Researcher: The target is a phage tail protein from Oceanospirillaceae, possibly just one domain of it, and the binder is a 71-residue minibinder.
Target sequence: MKTLNSLNELIYQNRKVLNVSLNSFDVFMESGKLEAGSNKEDDNGLHYADYRYQVALQIENMHADRGGILLVLLHQWVTALEYRSDLDAPDIVTTVLTGQKLDVEMTLEVRDPIYLTRDDEGPIVIRGQKYSFGDHVLNVAESVTVTGSIKL
Starting binder: NPPSEPLTQAQYDAFLAELKELRKKFPGNDPQNIKPARVRFKRAVYKLRPDLSEDEVLDLFAELMAIIAAQ

Predicted complex (target, then binder):
Amino acid sequence: MKTLNSLNELIYQNRKVLNVSLNSFDVFMESGKLEAGSNKEDDNGLHYADYRYQVALQIENMHADRGGILLVLLHQWVTALEYRSDLDAPDIVTTVLTGQKLDVEMTLEVRDPIYLTRDDEGPIVIRGQKYSFGDHVLNVAESVTVTGSIKL
Amino acid sequence: NPPSEPLTQAQYDAFLAELKELRKKFPGNDPQNIKPARVRFKRAVYKLRPDLSEDEVLDLFAELMAIIAAQ
């Protein structure tokens, strides 16, 4: 889940500017659907499917004066995303708390392409050919919050 | 500060129903489940009762969580 992880990394890398602790934000996915890929093989492998899913970012107790910086960072991140020209703009909701604090939630739909790599030892068989998951095996997302839609 | 007006029964029932749905989405007791449920619950409560203090909303959350856990 490259897109999910990149959002988590965005907040982590900017946590000092945002004045956000590691315990005050979460990035997670909710619902998702598989869509058919192009079934074309290129330098990235076989484009087998697209995973289209909801991503959520929640930040608790953020100081209100950091809202502008957050919006700029999120805008830059969203506009750099690929494969979502047909998807709705992000939804951002703030909840005003005491002490000039906010809870912030952004939700958006994203699309991650799924590529398969030819692998004679791979567990995936498509039209008599063996494949493995084309993303690097070490990139299982260690920072991803697992919500009930991911079964490992 | 004076306490906020009590919830109506209809509001109380609606908030309990909302939290039940949230607990279906976030069913564990670990922070990765509790935090998202809490944030969305606060959002839903403040939409109908923007007059409540954060402490009143968090107390309501704890009360309704205990009711759901007892089922």
What does the site look like?

Modeller: It is mostly strands on the target, rich in acids: Asp26, Glu30, Glu60, Asp103 and Glu105. Among them sit less polar residues such as Phe28, Val93, Thr95, Leu97 and Val104. The binder answers mainly with helix 2. Its Lys35, Arg38, Arg40, Lys42 and Arg43 form salt bridges with those acids, while Pro36, Val39 and Tyr46 pack between them. Phe26, in a loop, rests on the target's Phe28, and Glu54, in helix 3, packs on Leu97. Structures and outcomes alike come from computational prediction; no assay has measured any of them.

Researcher: Could substituting lysine 42 to histidine weaken the interaction with the target?

Modeller: Yes, it likely weakens it, so the starting design remains the running best. Lys42, in helix 2, forms salt bridges with the target's Glu60 and Asp103. With His42 the model gives no reliable pose, so there are no new contacts to read. A likely reason is charge: histidine is mostly neutral at neutral pH, and two acids lose a dependable positive partner.

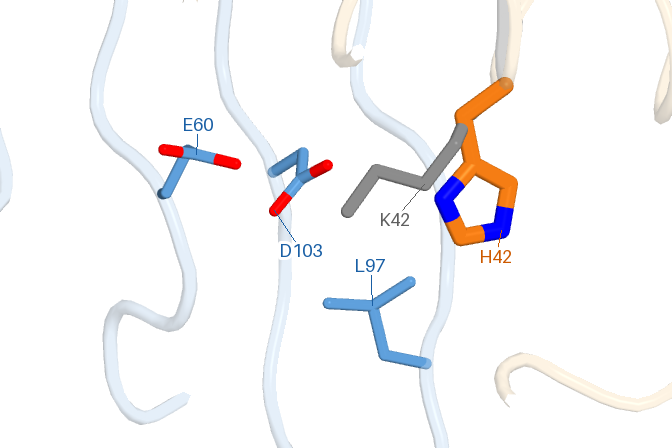
Lysine 42 to histidine, laid onto the earlier design's pose, with target residues Glu60, Leu97 and Asp103; the old side chain is gray, the new one orange and the target's residues blue. Dashes in these pictures mark polar contacts in a single prediction; only those that persist from model to model count as bonds in the text.

Researcher: What consequence does arginine 40 to glutamate have for the binding of the binder to the target?

Modeller: Binding is predicted to become weaker, and the variant is dropped. Arg40, in the middle of helix 2, bridges the target's Glu30 and Glu105 and packs against Glu105. The pose with Glu40 can't be trusted in detail, but the chemistry suggests a cause: a negative side chain now faces two negative ones.

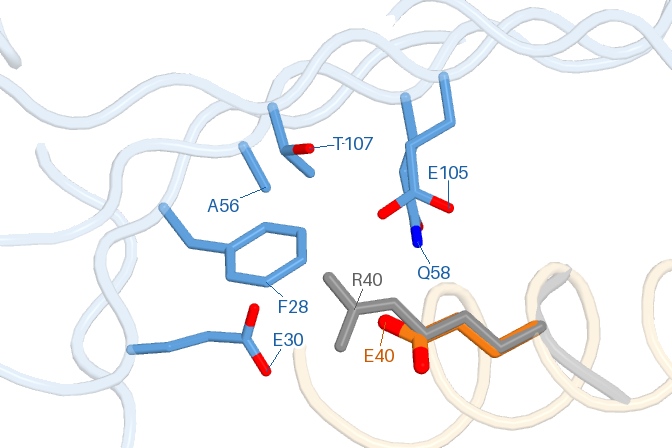
Arginine 40 to glutamate, laid onto the earlier design's pose, near target residues Glu30, Gln58 and Glu105.

Researcher: Would you expect valine 39 to phenylalanine to destabilise the binder–target complex?

Modeller: No, the complex is likely stabilised, and by a large margin. This variant becomes the running best. Val39, in helix 2, packs on the target's Gln58 and Glu60; Phe39 keeps both and also reaches Asp103 and Glu105. The salt bridges from Arg38 to Glu60 and from Lys42 to Asp103 drop out of the model, yet the prediction still improves. The larger nonpolar surface probably outweighs them.

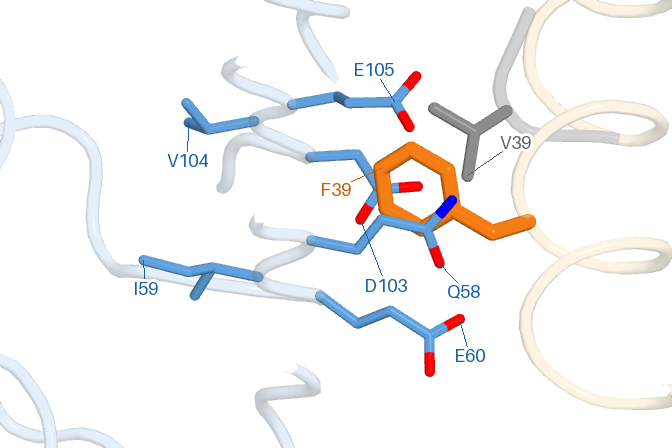
Valine 39 to phenylalanine, with target residues Gln58, Glu60, Asp103 and Glu105.

Researcher: What's the effect of proline 36 to arginine on binding to the target?

Modeller: Positive, by prediction, and the variant is carried forward. Pro36, near the start of helix 2, only packs on the target's Phe28. Arg36 keeps that packing and adds a salt bridge with Asp26. The pose also shifts: Gln32 now hydrogen-bonds to Asp26 and packs on it, while Lys35 trades its salt bridge with Asp26 for one with Glu60. The added positive charge beside an acid plausibly helps, though the shift makes it hard to separate from the other changes.

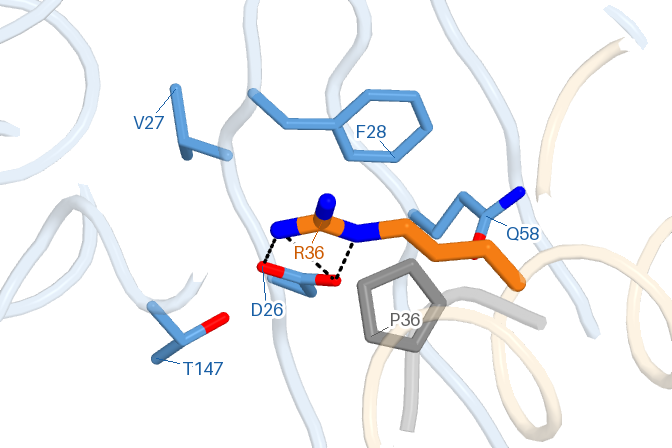
Proline 36 to arginine, with target residues Asp26, Phe28 and Gln58.

Researcher: Give me a call on leucine 52 to methionine: keep, cut, or indifferent?

Modeller: Indifferent; binding is predicted to be flat, so the running best stands. Residue 52 lies in the loop between helices 2 and 3 and has no lasting contact with the target as either leucine or methionine. One nonpolar side chain replaces another away from the interface, which probably explains the result.

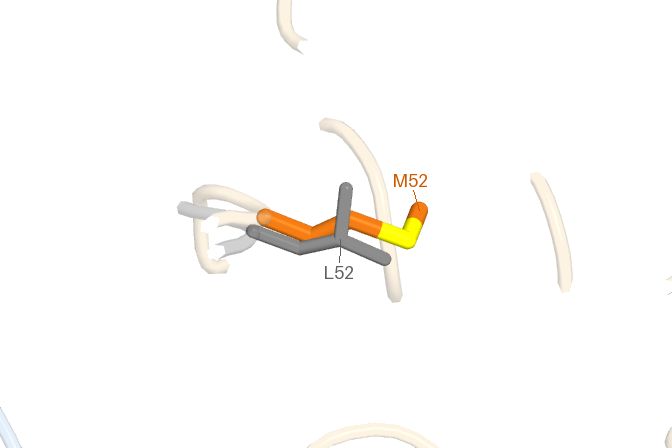
Leucine 52 to methionine, with no target residue close enough to be drawn.

Researcher: Would phenylalanine 39 to tyrosine leave the binder binding the target any differently from the running best?

Modeller: Yes, much more weakly, according to the prediction, so Phe39 stays. Tyr39 still packs on the target's Gln58, Glu60, Asp103 and Glu105, and even gains hydrogen bonds to the backbone of Val104 and Glu105. It loses the packing on Val104, and the binder's Glu54 ends up near Asp103, a like charge. The added hydroxyl may simply be too polar for this spot, but the contacts alone don't account for so large a drop.

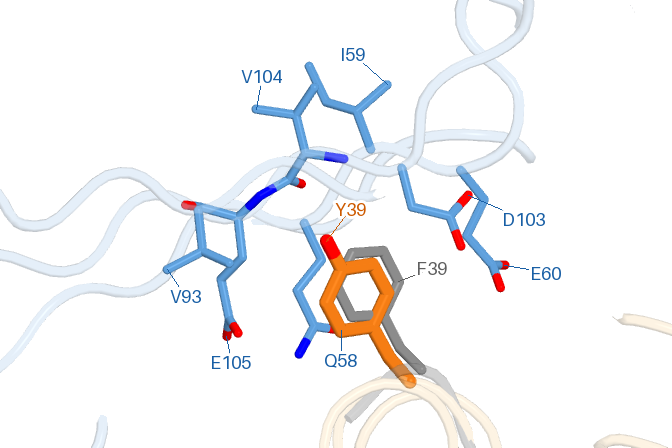
Phenylalanine 39 to tyrosine, with target residues Gln58, Glu60, Asp103, Val104 and Glu105.

Researcher: Could alanine 14 to leucine weaken the interaction with the target?

Modeller: Unlikely; it should stay similar, and the running best is unchanged. Residue 14 is in helix 1 and has no steady contact with the target before or after the substitution. The extra nonpolar bulk seems to go unnoticed at the interface because it isn't there.

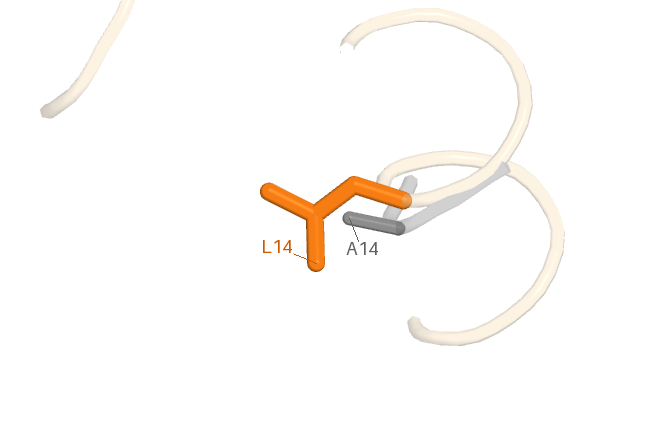
Alanine 14 to leucine, with no target residue close enough to be drawn.

Researcher: What consequence does glutamine 32 to asparagine have for the binding of the binder to the target?

Modeller: None is predicted, and Gln32 is retained. Gln32, at the start of helix 2, hydrogen-bonds to the target's Asp26 and packs on it. The shorter Asn32 does neither, and the salt bridge from Lys35 to Glu60 disappears as well. Since the outcome is flat, those contacts probably contribute little; Arg36 still has its own salt bridge with Asp26.

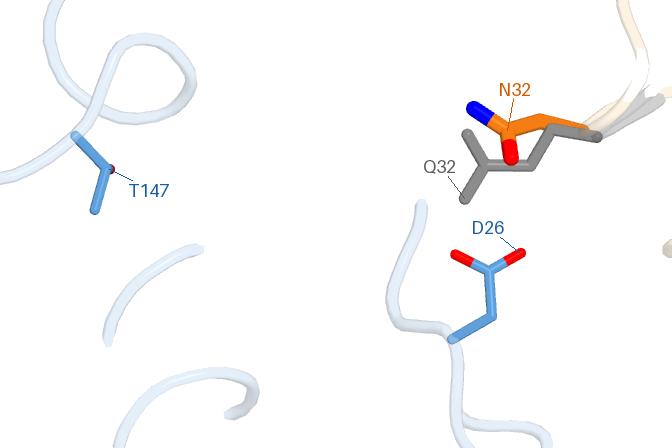
Glutamine 32 to asparagine, with target residues Asp26 and Thr147.

Researcher: Would you expect phenylalanine 26 to tyrosine to destabilise the binder–target complex?

Modeller: Yes, the complex is likely destabilised, so Phe26 is kept. Tyr26, in the loop before helix 2, still packs on the target's Phe28 and gains a hydrogen bond to Glu30. On contacts alone that looks like an improvement, so they don't explain the loss. Perhaps the hydroxyl costs more in this aromatic contact than its hydrogen bond returns.

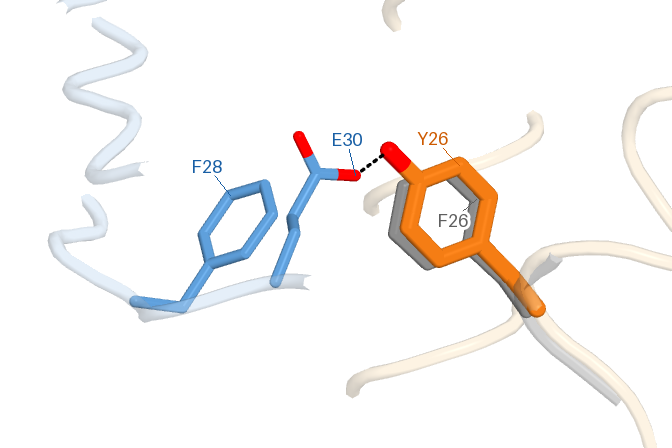
Phenylalanine 26 to tyrosine, with target residues Phe28 and Glu30.

Researcher: What's the effect of arginine 40 to glutamine on binding to the target?

Modeller: Negative, and strongly so in the prediction; Arg40 remains. The salt bridges with the target's Glu30 and Glu105 shrink to a single hydrogen bond to Glu105, and Lys35 loses its salt bridge with Glu60. Glutamine is polar but uncharged, so it probably can't balance the two acids. The earlier glutamate variant also lacked that positive charge.

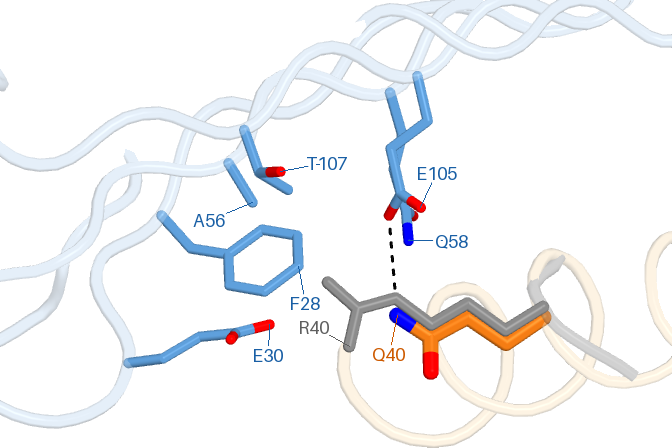
Arginine 40 to glutamine, with target residues Glu30, Gln58 and Glu105.

Researcher: Give me a call on leucine 64 to phenylalanine: keep, cut, or indifferent?

Modeller: Indifferent; binding is expected to be flat, and the running best doesn't change. Residue 64 is in helix 3, out of steady contact with the target in either form. A bigger nonpolar side chain there has nothing on the target to pack against.

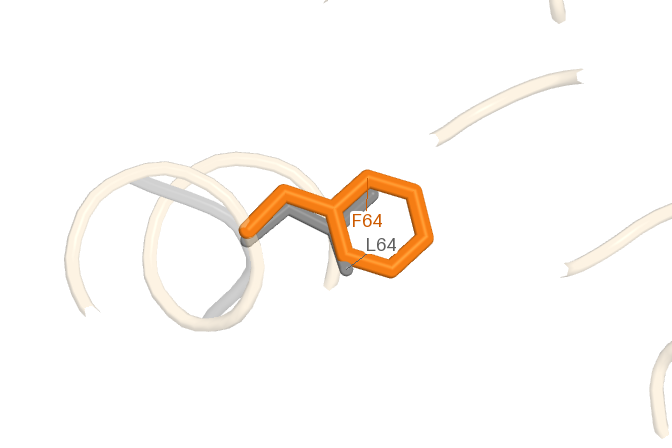
Leucine 64 to phenylalanine, with no target residue close enough to be drawn.

Researcher: Would arginine 36 to phenylalanine leave the binder binding the target any differently from the running best?

Modeller: Yes, more weakly, by prediction, so Arg36 stays. Phe36 packs on the target's Asp26 and Phe28 but can't form the salt bridge with Asp26. Lys35 takes over that salt bridge and gives up the one with Glu60, while Gln32 loses its contacts with Asp26. Nonpolar packing beside an acid is probably a poor replacement for arginine's charge.

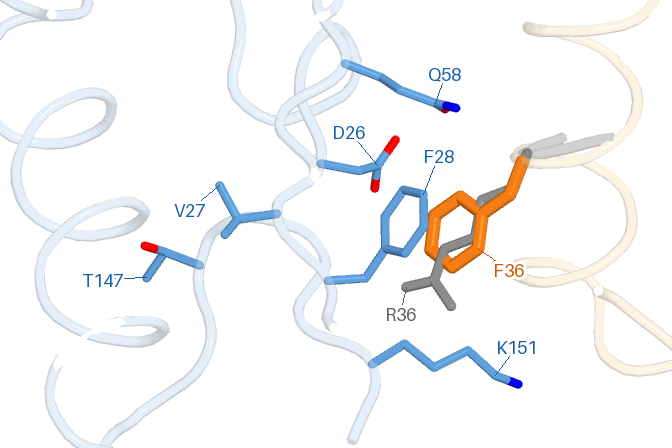
Arginine 36 to phenylalanine, with target residues Asp26, Phe28 and Gln58.

Researcher: Could phenylalanine 26 to tyrosine, arginine 40 to alanine, lysine 42 to arginine and tyrosine 46 to arginine, made together, weaken the interaction with the target?

Modeller: Yes, they likely weaken it a great deal, and none is carried forward. Before the change, Phe26 packs on the target's Phe28, Arg40 bridges Glu30 and Glu105, Lys42 bridges Glu60 and Asp103, and Tyr46 packs on Thr95 and Leu97. The new pose is too uncertain to interpret. Losing the charge at 40 plausibly contributes, and tyrosine 26 was unfavourable alone, but the shares can't be separated.

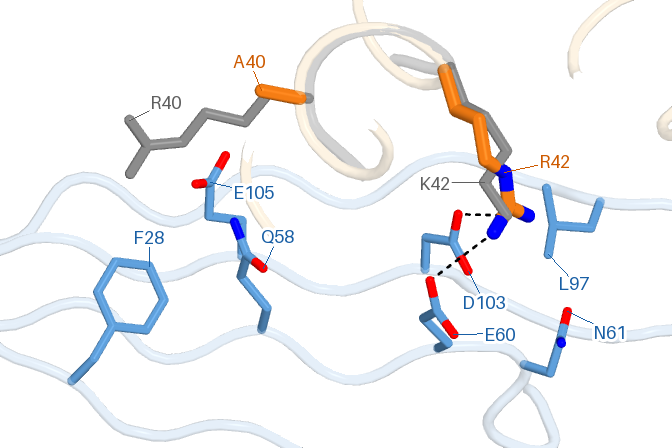
Lysine 42 to arginine and arginine 40 to alanine, from the four-substitution variant, with target residues Phe28, Glu60, Asp103 and Glu105.

Researcher: What consequence does glutamine 32 to lysine have for the binding of the binder to the target?

Modeller: None is expected; binding is unchanged and Gln32 stays. Lys32 gives up the hydrogen bond and packing with the target's Asp26 and is left with only a faint contact with Ser143. As with asparagine, losing the Asp26 contacts carries no visible penalty, which suggests this edge position is tolerant.

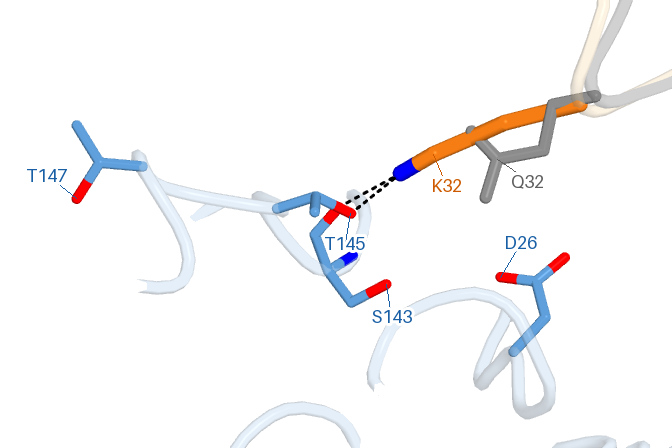
Glutamine 32 to lysine, with target residues Asp26, Ser143 and Thr147.

Researcher: Would you expect arginine 36 to lysine to destabilise the binder–target complex?

Modeller: Yes, the complex is likely destabilised, and severely; arginine holds its place. Lys36 still packs on the target's Phe28 but has no salt bridge with Asp26. Lys35 picks one up instead, and Gln32 loses its Asp26 contacts. Positive charge alone therefore seems insufficient at 36. Arginine's larger charged group may suit the spot better, though the size of the drop isn't fully explained.

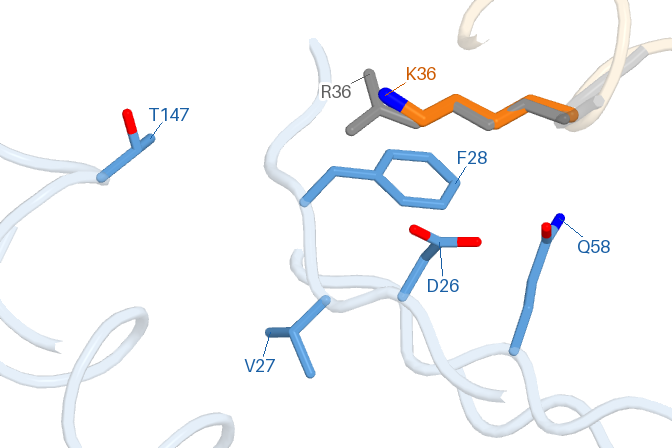
Arginine 36 to lysine, with target residues Asp26, Phe28 and Gln58.

Researcher: What's the effect of serine 4 to alanine, tyrosine 46 to lysine, leucine 52 to methionine and alanine 62 to asparagine, combined, on binding to the target?

Modeller: Positive, by prediction, and this variant becomes the running best. Residues 4, 52 and 62 have no steady contact with the target before or after. At the end of helix 2, Tyr46 packs on the target's Thr95 and Leu97, while Lys46 keeps only Thr95. Glu54 now packs on Leu97 and hydrogen-bonds to Thr98. That exchange may matter, but the gain belongs to the set; methionine 52 was flat alone, and the others haven't been isolated.

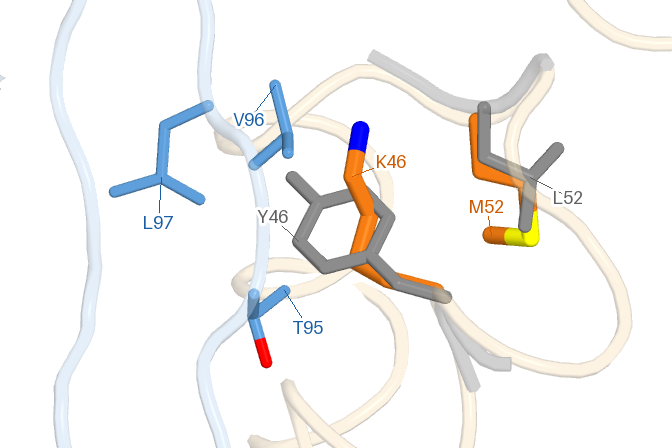
Tyrosine 46 to lysine and leucine 52 to methionine, from the four-substitution variant, with target residues Thr95, Val96 and Leu97.

Researcher: Give me a call on phenylalanine 39 to leucine: keep, cut, or indifferent?

Modeller: Cut; binding is predicted to worsen. Leu39 still packs on the target's Gln58, Glu60 and Asp103 but loses Val104 and Glu105. Two hydrogen bonds appear elsewhere, from the backbone of Arg36 to Gln58 and from Glu54 to the backbone of Thr98, without rescuing it. Leucine is nonpolar but smaller than phenylalanine, so it probably covers too little of the surface.

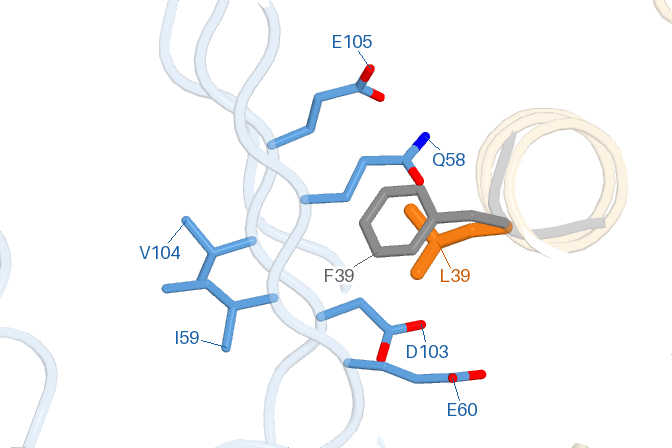
Phenylalanine 39 to leucine, with target residues Gln58, Glu60, Asp103, Val104 and Glu105.

Researcher: Would phenylalanine 39 to lysine leave the binder binding the target any differently from the running best?

Modeller: Yes, far more weakly, the prediction says, so Phe39 stays. Lys39 packs only on the target's Gln58 and Glu60. Arg38 gains a salt bridge with Glu60, but Lys35 loses both its hydrogen bond to the backbone of Asn23 and its own salt bridge with Glu60. Despite the acids nearby, this position seems to need nonpolar surface more than another positive charge.

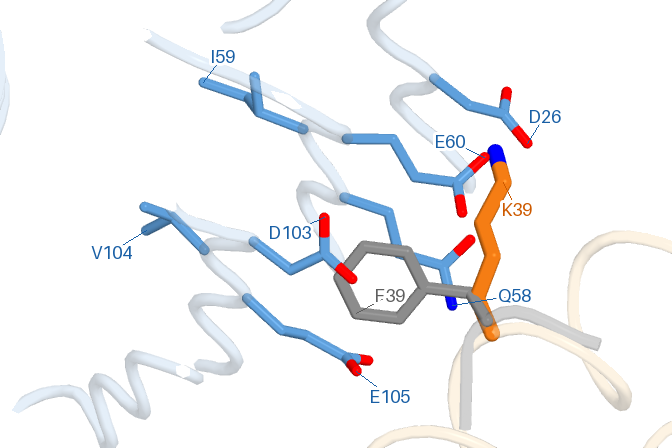
Phenylalanine 39 to lysine, with target residues Gln58, Glu60, Asp103, Val104 and Glu105.

Researcher: Could lysine 35 to arginine, phenylalanine 39 to aspartate, arginine 43 to glutamine and glutamate 54 to leucine, made together, weaken the interaction with the target?

Modeller: Yes, they likely weaken it greatly, and the running best is unchanged. The set touches Lys35's contacts with the target's Asn23 and Glu60, Phe39's broad packing, Arg43's packing on Val93 and salt bridge with Glu105, and Glu54's contacts with Leu97 and Thr98. No dependable pose results. Aspartate among the target's acids is a plausible problem, but the four can't be told apart.

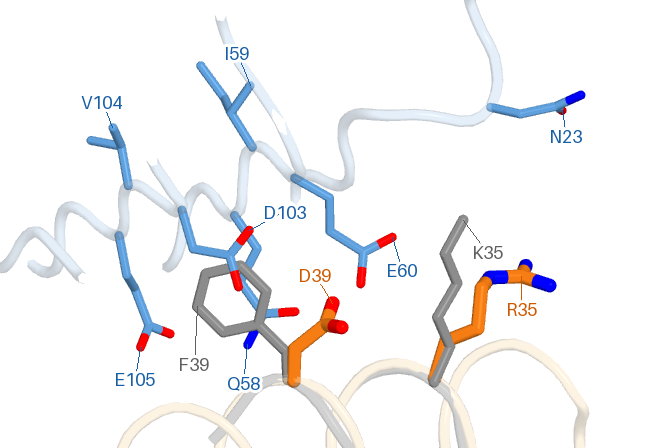
Phenylalanine 39 to aspartate and lysine 35 to arginine, from the four-substitution variant, laid onto the earlier design's pose, with target residues Asn23, Glu60, Asp103 and Glu105.

Researcher: Which design finishes as the overall best?

Modeller: The one with Phe39, Arg36, Ala4, Lys46, Met52 and Asn62, predicted to bind far better than the start.
Final binder: NPPAEPLTQAQYDAFLAELKELRKKFPGNDPQNIKRARFRFKRAVKKLRPDMSEDEVLDLFNELMAIIAAQ

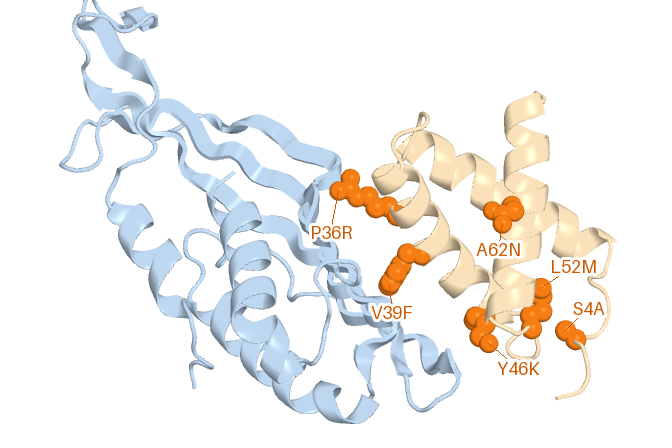
The whole final complex, with the target pale blue, the binder pale orange and the side chains that differ from the start shown as orange spheres.

Researcher: So what does this target want from a binder?

Modeller: The predictions favor a helix that sets one large, purely nonpolar side chain among positive ones. Position 39 wants phenylalanine: valine, leucine, tyrosine and lysine all fare worse there. Position 36 wants arginine, able to pair with Asp26 while packing on Phe28; proline, phenylalanine and lysine each fall short. Position 40 needs arginine's positive charge between Glu30 and Glu105, since glutamine and glutamate both cost binding. Lysine suits 42 better than histidine, while arginine there was tried only within a failing set. Phenylalanine at 26 is favored over tyrosine.

Lys35, Arg43 and Glu54 also make contacts in the final model, but they were changed only together, so their individual weight is open. So is that of Lys46, which arrived in a successful set. Position 32 tolerates change, and single swaps at 14, 52 and 64, away from the target, do nothing noticeable. What to avoid is negative or neutral side chains facing the acids at 40, and polar groups at 39, even when they bring new hydrogen bonds.